Designing a minibinder against a Phenylobacterium response regulator

A phenylalanine juts from a helix of the target, a response regulator from Phenylobacterium sp. It shares the binding site with aliphatic side chains, a neighboring loop and a pair of aspartates.

Target sequence: MPASATPSSAAPAPASPTVVLVDDDVALLQALRFALEIDGFRVVTCETGEQLVEIPLPAEACLVIDFRLSGLDGLAALDDLRRRGVTLPAILITSYASPALHARARCAQAVVLEKPLLGDVLTTCIREVLAPG

Starting binder, 79 residues: SRKERSKERLDRLSSSELLAILEFVRRFQAIRRGERRFSEARIKKIRDRAREILDPEEFEEAIDTLSEGDLERYARRIF

The predicted pose of the binder on its target:
Amino acid sequence: MPASATPSSAAPAPASPTVVLVDDDVALLQALRFALEIDGFRVVTCETGEQLVEIPLPAEACLVIDFRLSGLDGLAALDDLRRRGVTLPAILITSYASPALHARARCAQAVVLEKPLLGDVLTTCIREVLAPG
Amino acid sequence: SRKERSKERLDRLSSSELLAILEFVRRFQAIRRGERRFSEARIKKIRDRAREILDPEEFEEAIDTLSEGDLERYARRIF
């Protein structure tokens, strides 16, 4: 009977799934971080595309990147990571995704979400890209 | 009305404050519908953070009165 097993078999789960959020709106970034943390995610934040390409990334994470960043844009940052061999799943957030943007995102292996992020659409997408298959 | 007063209060929030409140309202409404479950510790954490933005009566009023359509309209203001 599992009740005889130590609590370690039901102990704290492996590290919470990690999301790396990239957005240059710092106040909005912190509000979204708190919301994701409430849903059980560990959150790393970047304010620029340059920060994203410079930090050590977790081995397991979902990248959530705003396309419009000051400086290096979100797809350019992701392209740089892909060239360096980073294969983390990525979600690109944009106000409007033209067919050309969809093609660029597909080449960078990013799922596109259009603003506004309504209901549970972001957390659902994060869980989908982190799940096998 | 209560809904009109709730909307007036939300209209004064910054985008980050509004995002936080909308996310918290959605979660409590989902709990009431049996769609989400949070520990008491997490519920307290949400309420403590919400109190920094709205007083408890204002927050409860938002939970009680905001529709999905209202939440969508406010989300468009943020993004």

The structures here are computed, so every effect on binding is a prediction and not a measurement. Each candidate adds mutations to the best design so far, and they carry forward only where stated.

1. Is the R26W+R42Q version a better binder than the starting design? Prediction: Yes, it is the better binder. On binder helix 2, position 26 gives up a salt bridge with target D120 and a hydrogen bond to the G119 backbone, and the tryptophan lies against both residues. On helix 3, Q42 preserves the hydrogen bond to the target's I38 backbone. A broad ring may suit the flat surface at a glycine, but other contacts shift too, and neither mutation can be credited alone. Both carry forward.

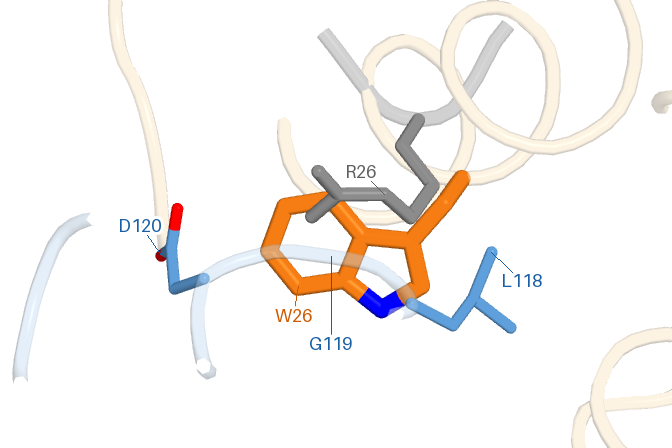
R26W beside target L118, G119 and D120, with the old side chain gray, the new one orange and target residues blue. Each close-up shows one of several predicted models, with close polar atoms joined by dashes; some don't hold up in repeat predictions, and the text doesn't count them.

2. Does S15G+K45E hurt binding? Prediction: Yes, it hurts badly. Binder position 15 only grazes target L28 either way, while E45 keeps the lysine's contact with target I38 and adds F34. These contacts do not explain the loss. Glycine may loosen helix 2, or glutamate may be unwelcome near an acidic site.

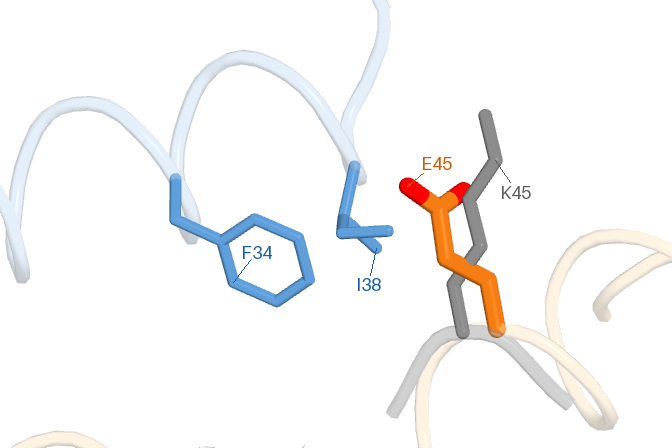
K45E beside target F34 and I38.

3. A candidate should at least match the best design so far. Does L71I clear that bar? Prediction: No, it falls short. L71 on binder helix 5 rests against target L118, which isoleucine hardly reaches. Branching closer to the backbone probably spoils the fit.

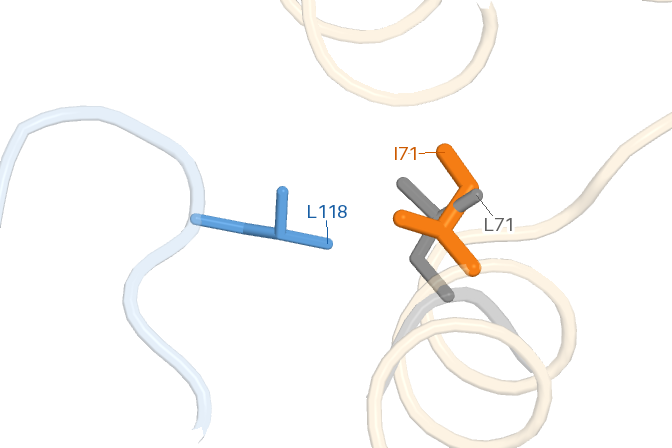
L71I beside target L118.

4. Is R49M+L71F a better binder than the best design so far? Prediction: No, it is far poorer. Beforehand, binder R49 lies against target F34 and binder L71 against target L118. The candidate cannot be placed reliably on the target, so its new contacts are unknown and the blame cannot be divided.

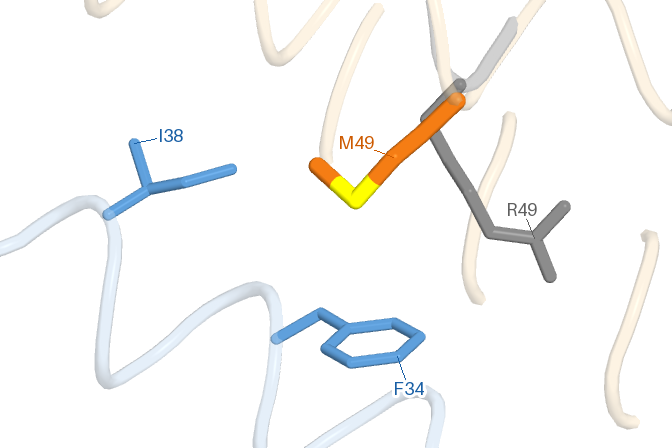
R49M with target F34 and I38.

5. Does R36G weaken binding? Prediction: Yes, severely. From a binder loop, R36 forms salt bridges with target D39 and D120, whereas glycine makes no lasting contact. Losing a positive charge that links the target's helix and loop is the likely cause.

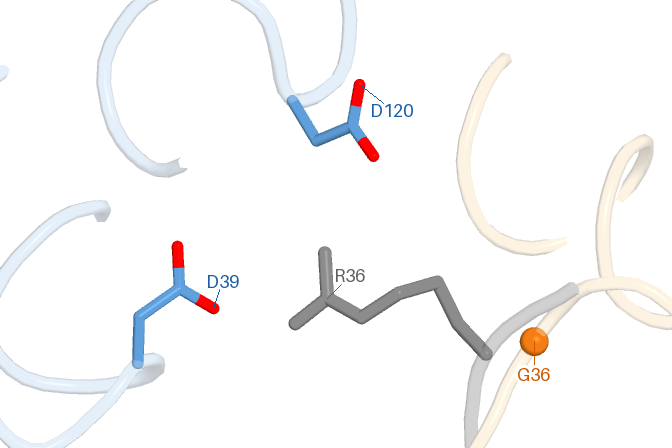
R36G with target D39 and D120.

6. Is L22E at least as good as the best design so far? Prediction: No, it falls far short. L22 on binder helix 2 only brushes target L118, yet glutamate leaves the binding arrangement uncertain. The leucine may support the binder's own fold, or a charge may be costly so near a hydrophobic surface.

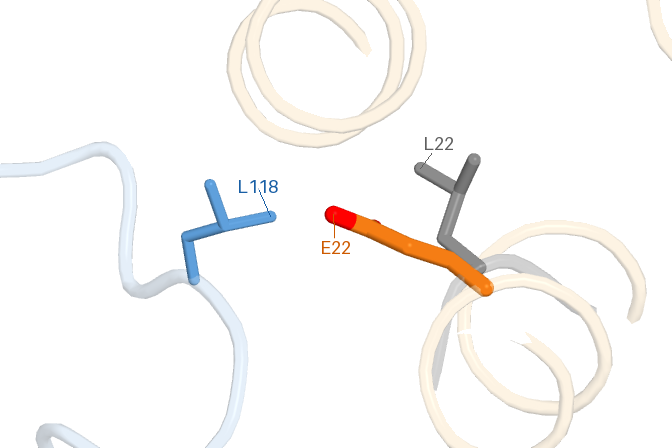
L22E with target L118.

7. Does S16V+W26Y make a better binder than the best design so far? Prediction: No, a much poorer one. Binder V16 touches target A27 but loses the serine's contact with L28, while binder Y26 still covers target G119 and D120. Binder L19 and I78 also part from target L28, although binder F79 reaches it. Disturbed packing there may matter, but the mutations' effects are not separated.

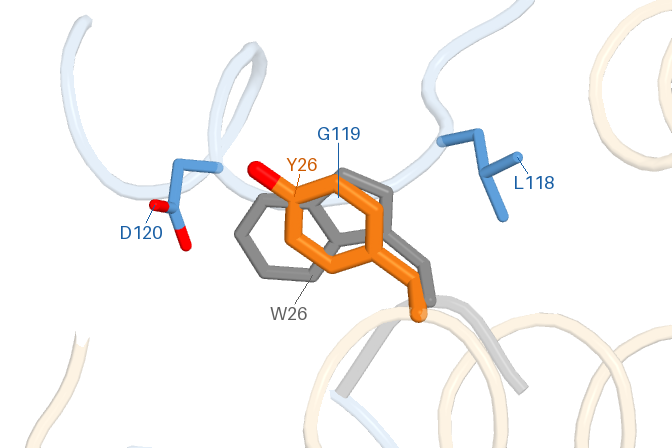
W26Y beside target L118, G119 and D120.

8. Does R49A hurt binding? Prediction: Yes, it does. Alanine on binder helix 3 still touches target F34, but a methyl group presumably covers less of the ring than arginine's long chain and flat, charged tip.

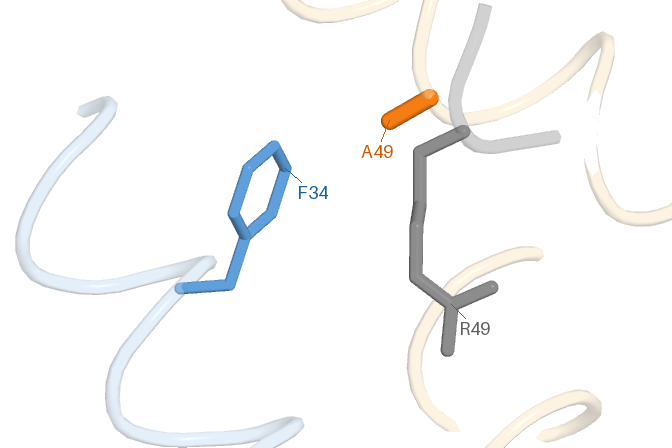
R49A beside target F34.

9. Does W26M meet the standard of the best design so far? Prediction: No, it falls below it. The binder's methionine settles against target L118, leaving the G119 and D120 surface that tryptophan covers. Binder R36 also packs less closely with target D120. This suggests that the broad ring fits this stretch of loop better than a flexible chain.

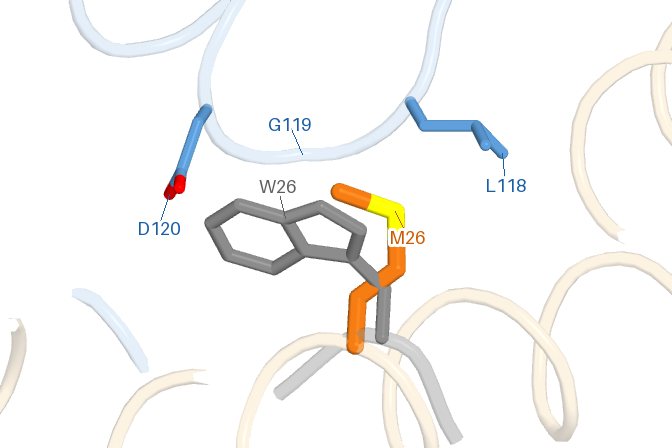
W26M beside target L118, G119 and D120.

10. Is the L19F version a better binder than the best design so far? Prediction: Yes, it binds better. On binder helix 2, phenylalanine meets the same target residues as leucine: L28, A31 and L32. The larger ring probably fills the hollow around the small alanine more completely. L19F carries forward.

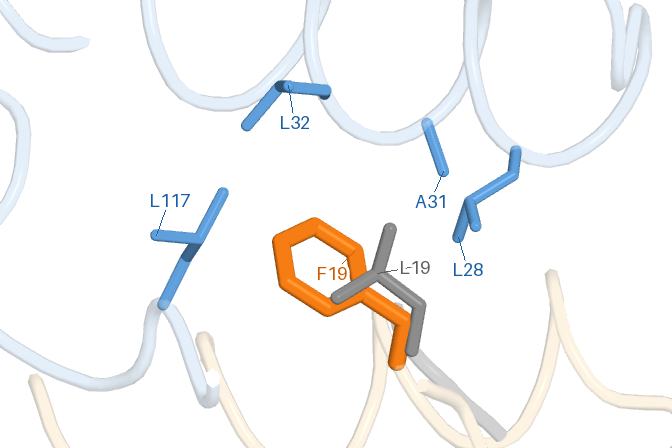
L19F among target L28, A31, L32 and L117.

11. Does E23L+R27K impair binding? Prediction: Yes, binding suffers. Binder E23 hydrogen-bonds to the backbone of target G119, while leucine only skims the target. Binder K27 keeps the salt bridge with target D39 and touches A35 and I38, but lacks arginine's hydrogen bond to the A35 backbone. Either missing bond could contribute.

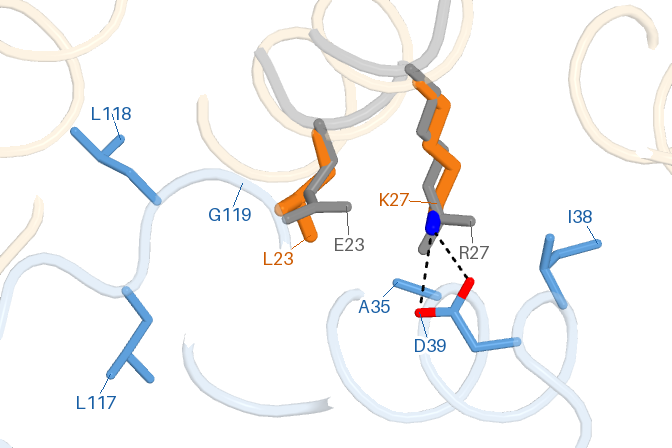
E23L+R27K near target A35, I38, D39 and G119.

12. Does S16A hold its own against the best design so far? Prediction: Yes, it roughly matches it. Both side chains sit against target A27, suggesting that this hydroxyl on binder helix 2 adds little. With no clear gain, the binder keeps S16.

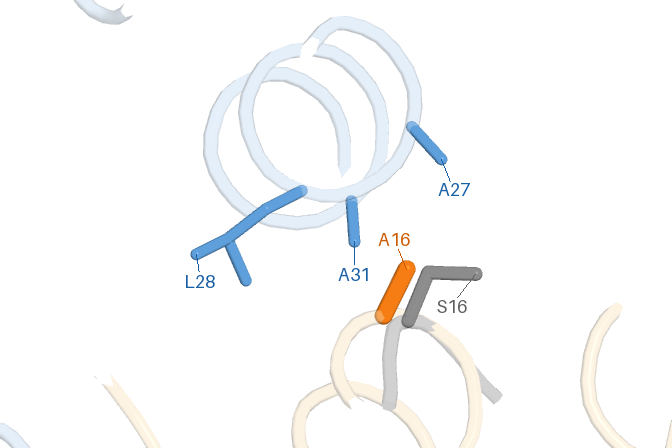
S16A beside target A27, L28 and A31.

13. Is Q42E a better binder than the best design so far? Prediction: No, it is poorer. Binder Q42 hydrogen-bonds to the backbone of target I38, and glutamate scarcely meets that residue. Unlike glutamine or the original arginine, a carboxylate cannot donate a hydrogen bond to a carbonyl, which plausibly explains the drop.

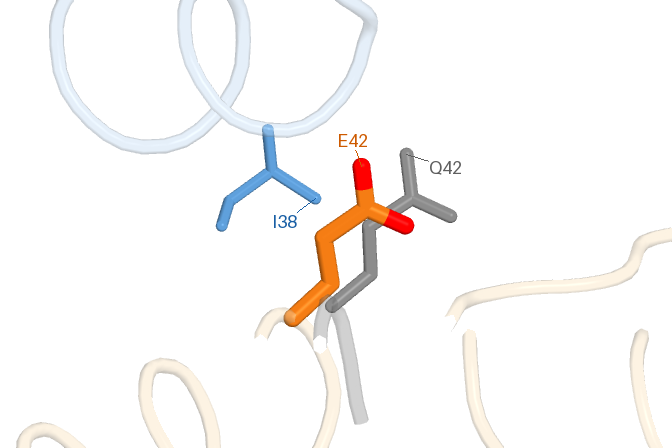
Q42E beside target I38.

14. Does F19M hurt binding? Prediction: Yes, it weakens it. The binder's methionine keeps contact with target A31 and L32 but loses L28. A slender chain seems to span this hydrophobic patch less well than the ring.

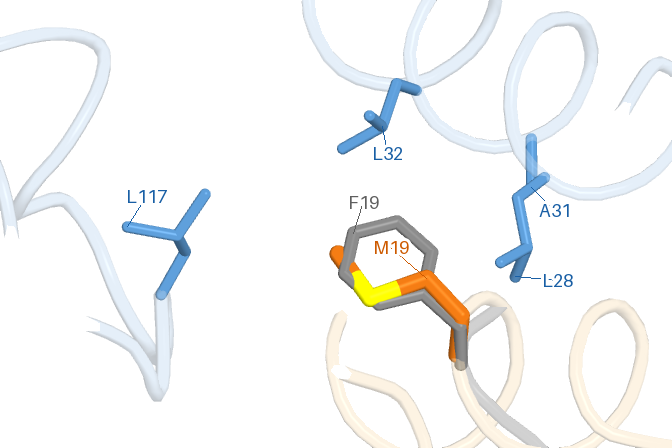
F19M among target L28, A31, L32 and L117.

15. Does R49L clear the bar set by the best design so far? Prediction: No, it misses by a wide margin. Binder position 49 moves from target F34 to I38, and so does binder F24. Uncovering F34 may be why leucine costs so much, whereas alanine keeps that contact and brings a milder loss.

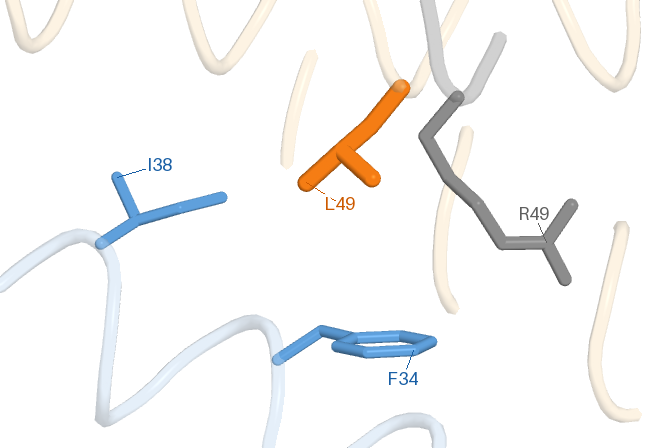
R49L beside target F34 and I38.

16. Is Q42Y+R49V a better binder than the best design so far? Prediction: No, it is far poorer. Binder Y42 leans on target I38 and hydrogen-bonds to D39, giving up the bond to the I38 backbone. Binder V49 still touches target F34, but binder F24 leaves it, and binder R36 loses its salt bridge with target D39. The new contacts apparently fail to compensate, and either mutation could be responsible.

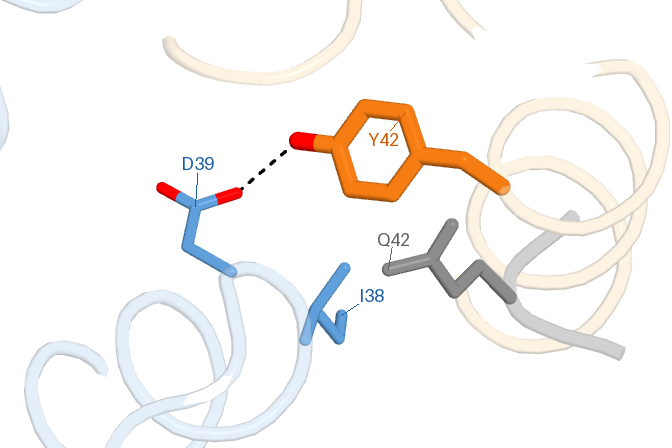
Q42Y beside target I38 and D39.

17. Does F19M+F79Q harm binding? Prediction: Yes, it does. Binder M19 loses the ring's contact with target L32. At the binder's C terminus, F79 rests on target L28, K115 and P116, while Q79 touches L28, P116 and L117 and makes backbone hydrogen bonds with K115 and L117. F19M is unfavorable alone, so the glutamine need not be at fault.

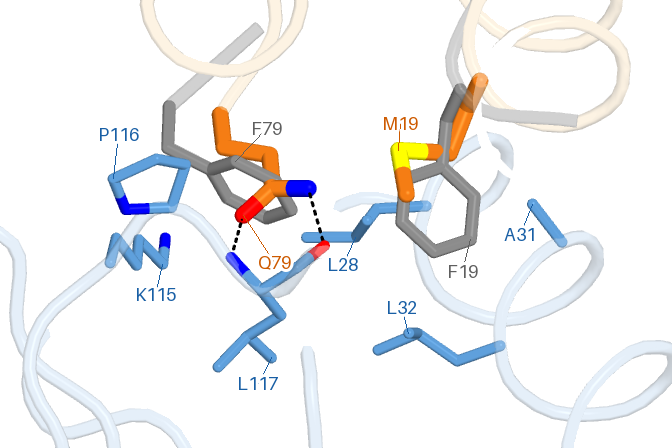
F19M+F79Q with target L28, A31, L32, K115, P116 and L117.

18. Is F79N at least as good as the best design so far? Prediction: Yes, and it surpasses it. The binder's last residue trades packing against target L28, K115 and P116 for a backbone hydrogen bond with K115. A small polar residue may let the chain end settle more easily against the target loop. F79N carries forward.

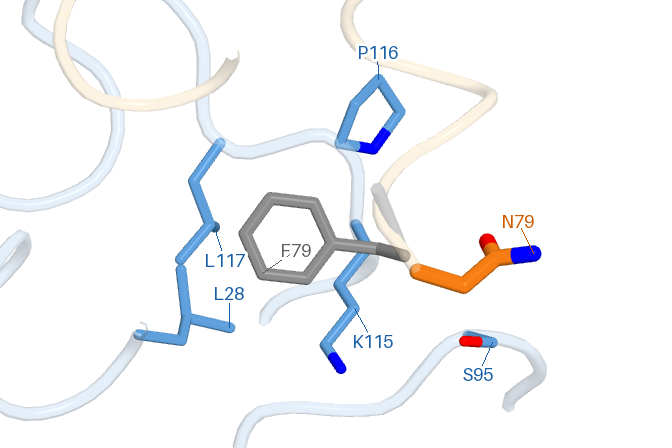
F79N near target L28, S95, K115, P116 and L117.

19. Is the R27I version a better binder than the best design so far? Prediction: No, it is poorer. Binder R27 pairs with target D39, lies along I38 and hydrogen-bonds to the A35 backbone. Isoleucine holds no stable contact, probably because it has neither the reach nor the charge.

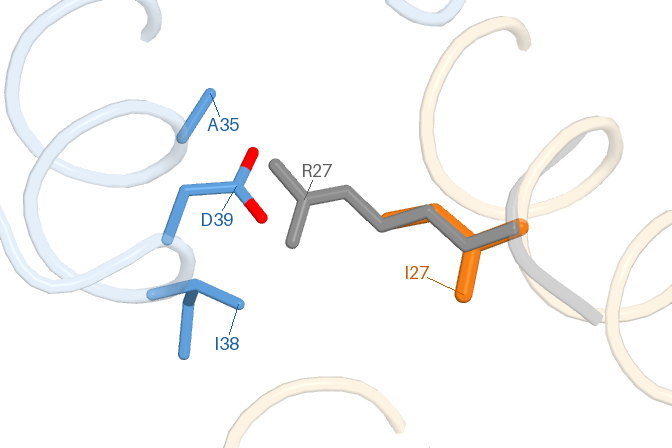
R27I with target A35, I38 and D39.

The best design overall is candidate 18, which carries L19F+R26W+R42Q+F79N. It is predicted to bind far better than the starting design, with a confidently modeled interface.

Final sequence: SRKERSKERLDRLSSSELFAILEFVWRFQAIRRGERRFSEAQIKKIRDRAREILDPEEFEEAIDTLSEGDLERYARRIN

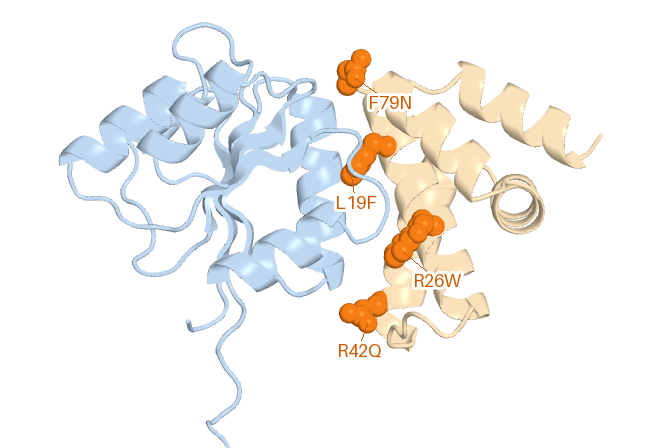
The final complex, with the target pale blue, the binder pale orange and the side chains of L19F+R26W+R42Q+F79N as orange spheres.

What does this target want from a binder? For packing, the predictions favor phenylalanine at binder position 19 against target L28, A31 and L32, tryptophan at 26 over target G119 and D120, and leucine at 71 against target L118. They also favor keeping target F34 covered by binder F24 and R49.

For polar contacts, they favor arginines at binder positions 27 and 36 facing the target's aspartates, a hydrogen-bond donor such as glutamine at 42 for the target's I38 backbone, and a small polar asparagine at 79 beside target K115. Binder position 16 accepts serine or alanine.

The predictions discourage glutamate at binder positions 22 and 42, methionine in place of the rings at 19 and 26, and trading the arginines at 27, 36 or 49 for small or aliphatic residues.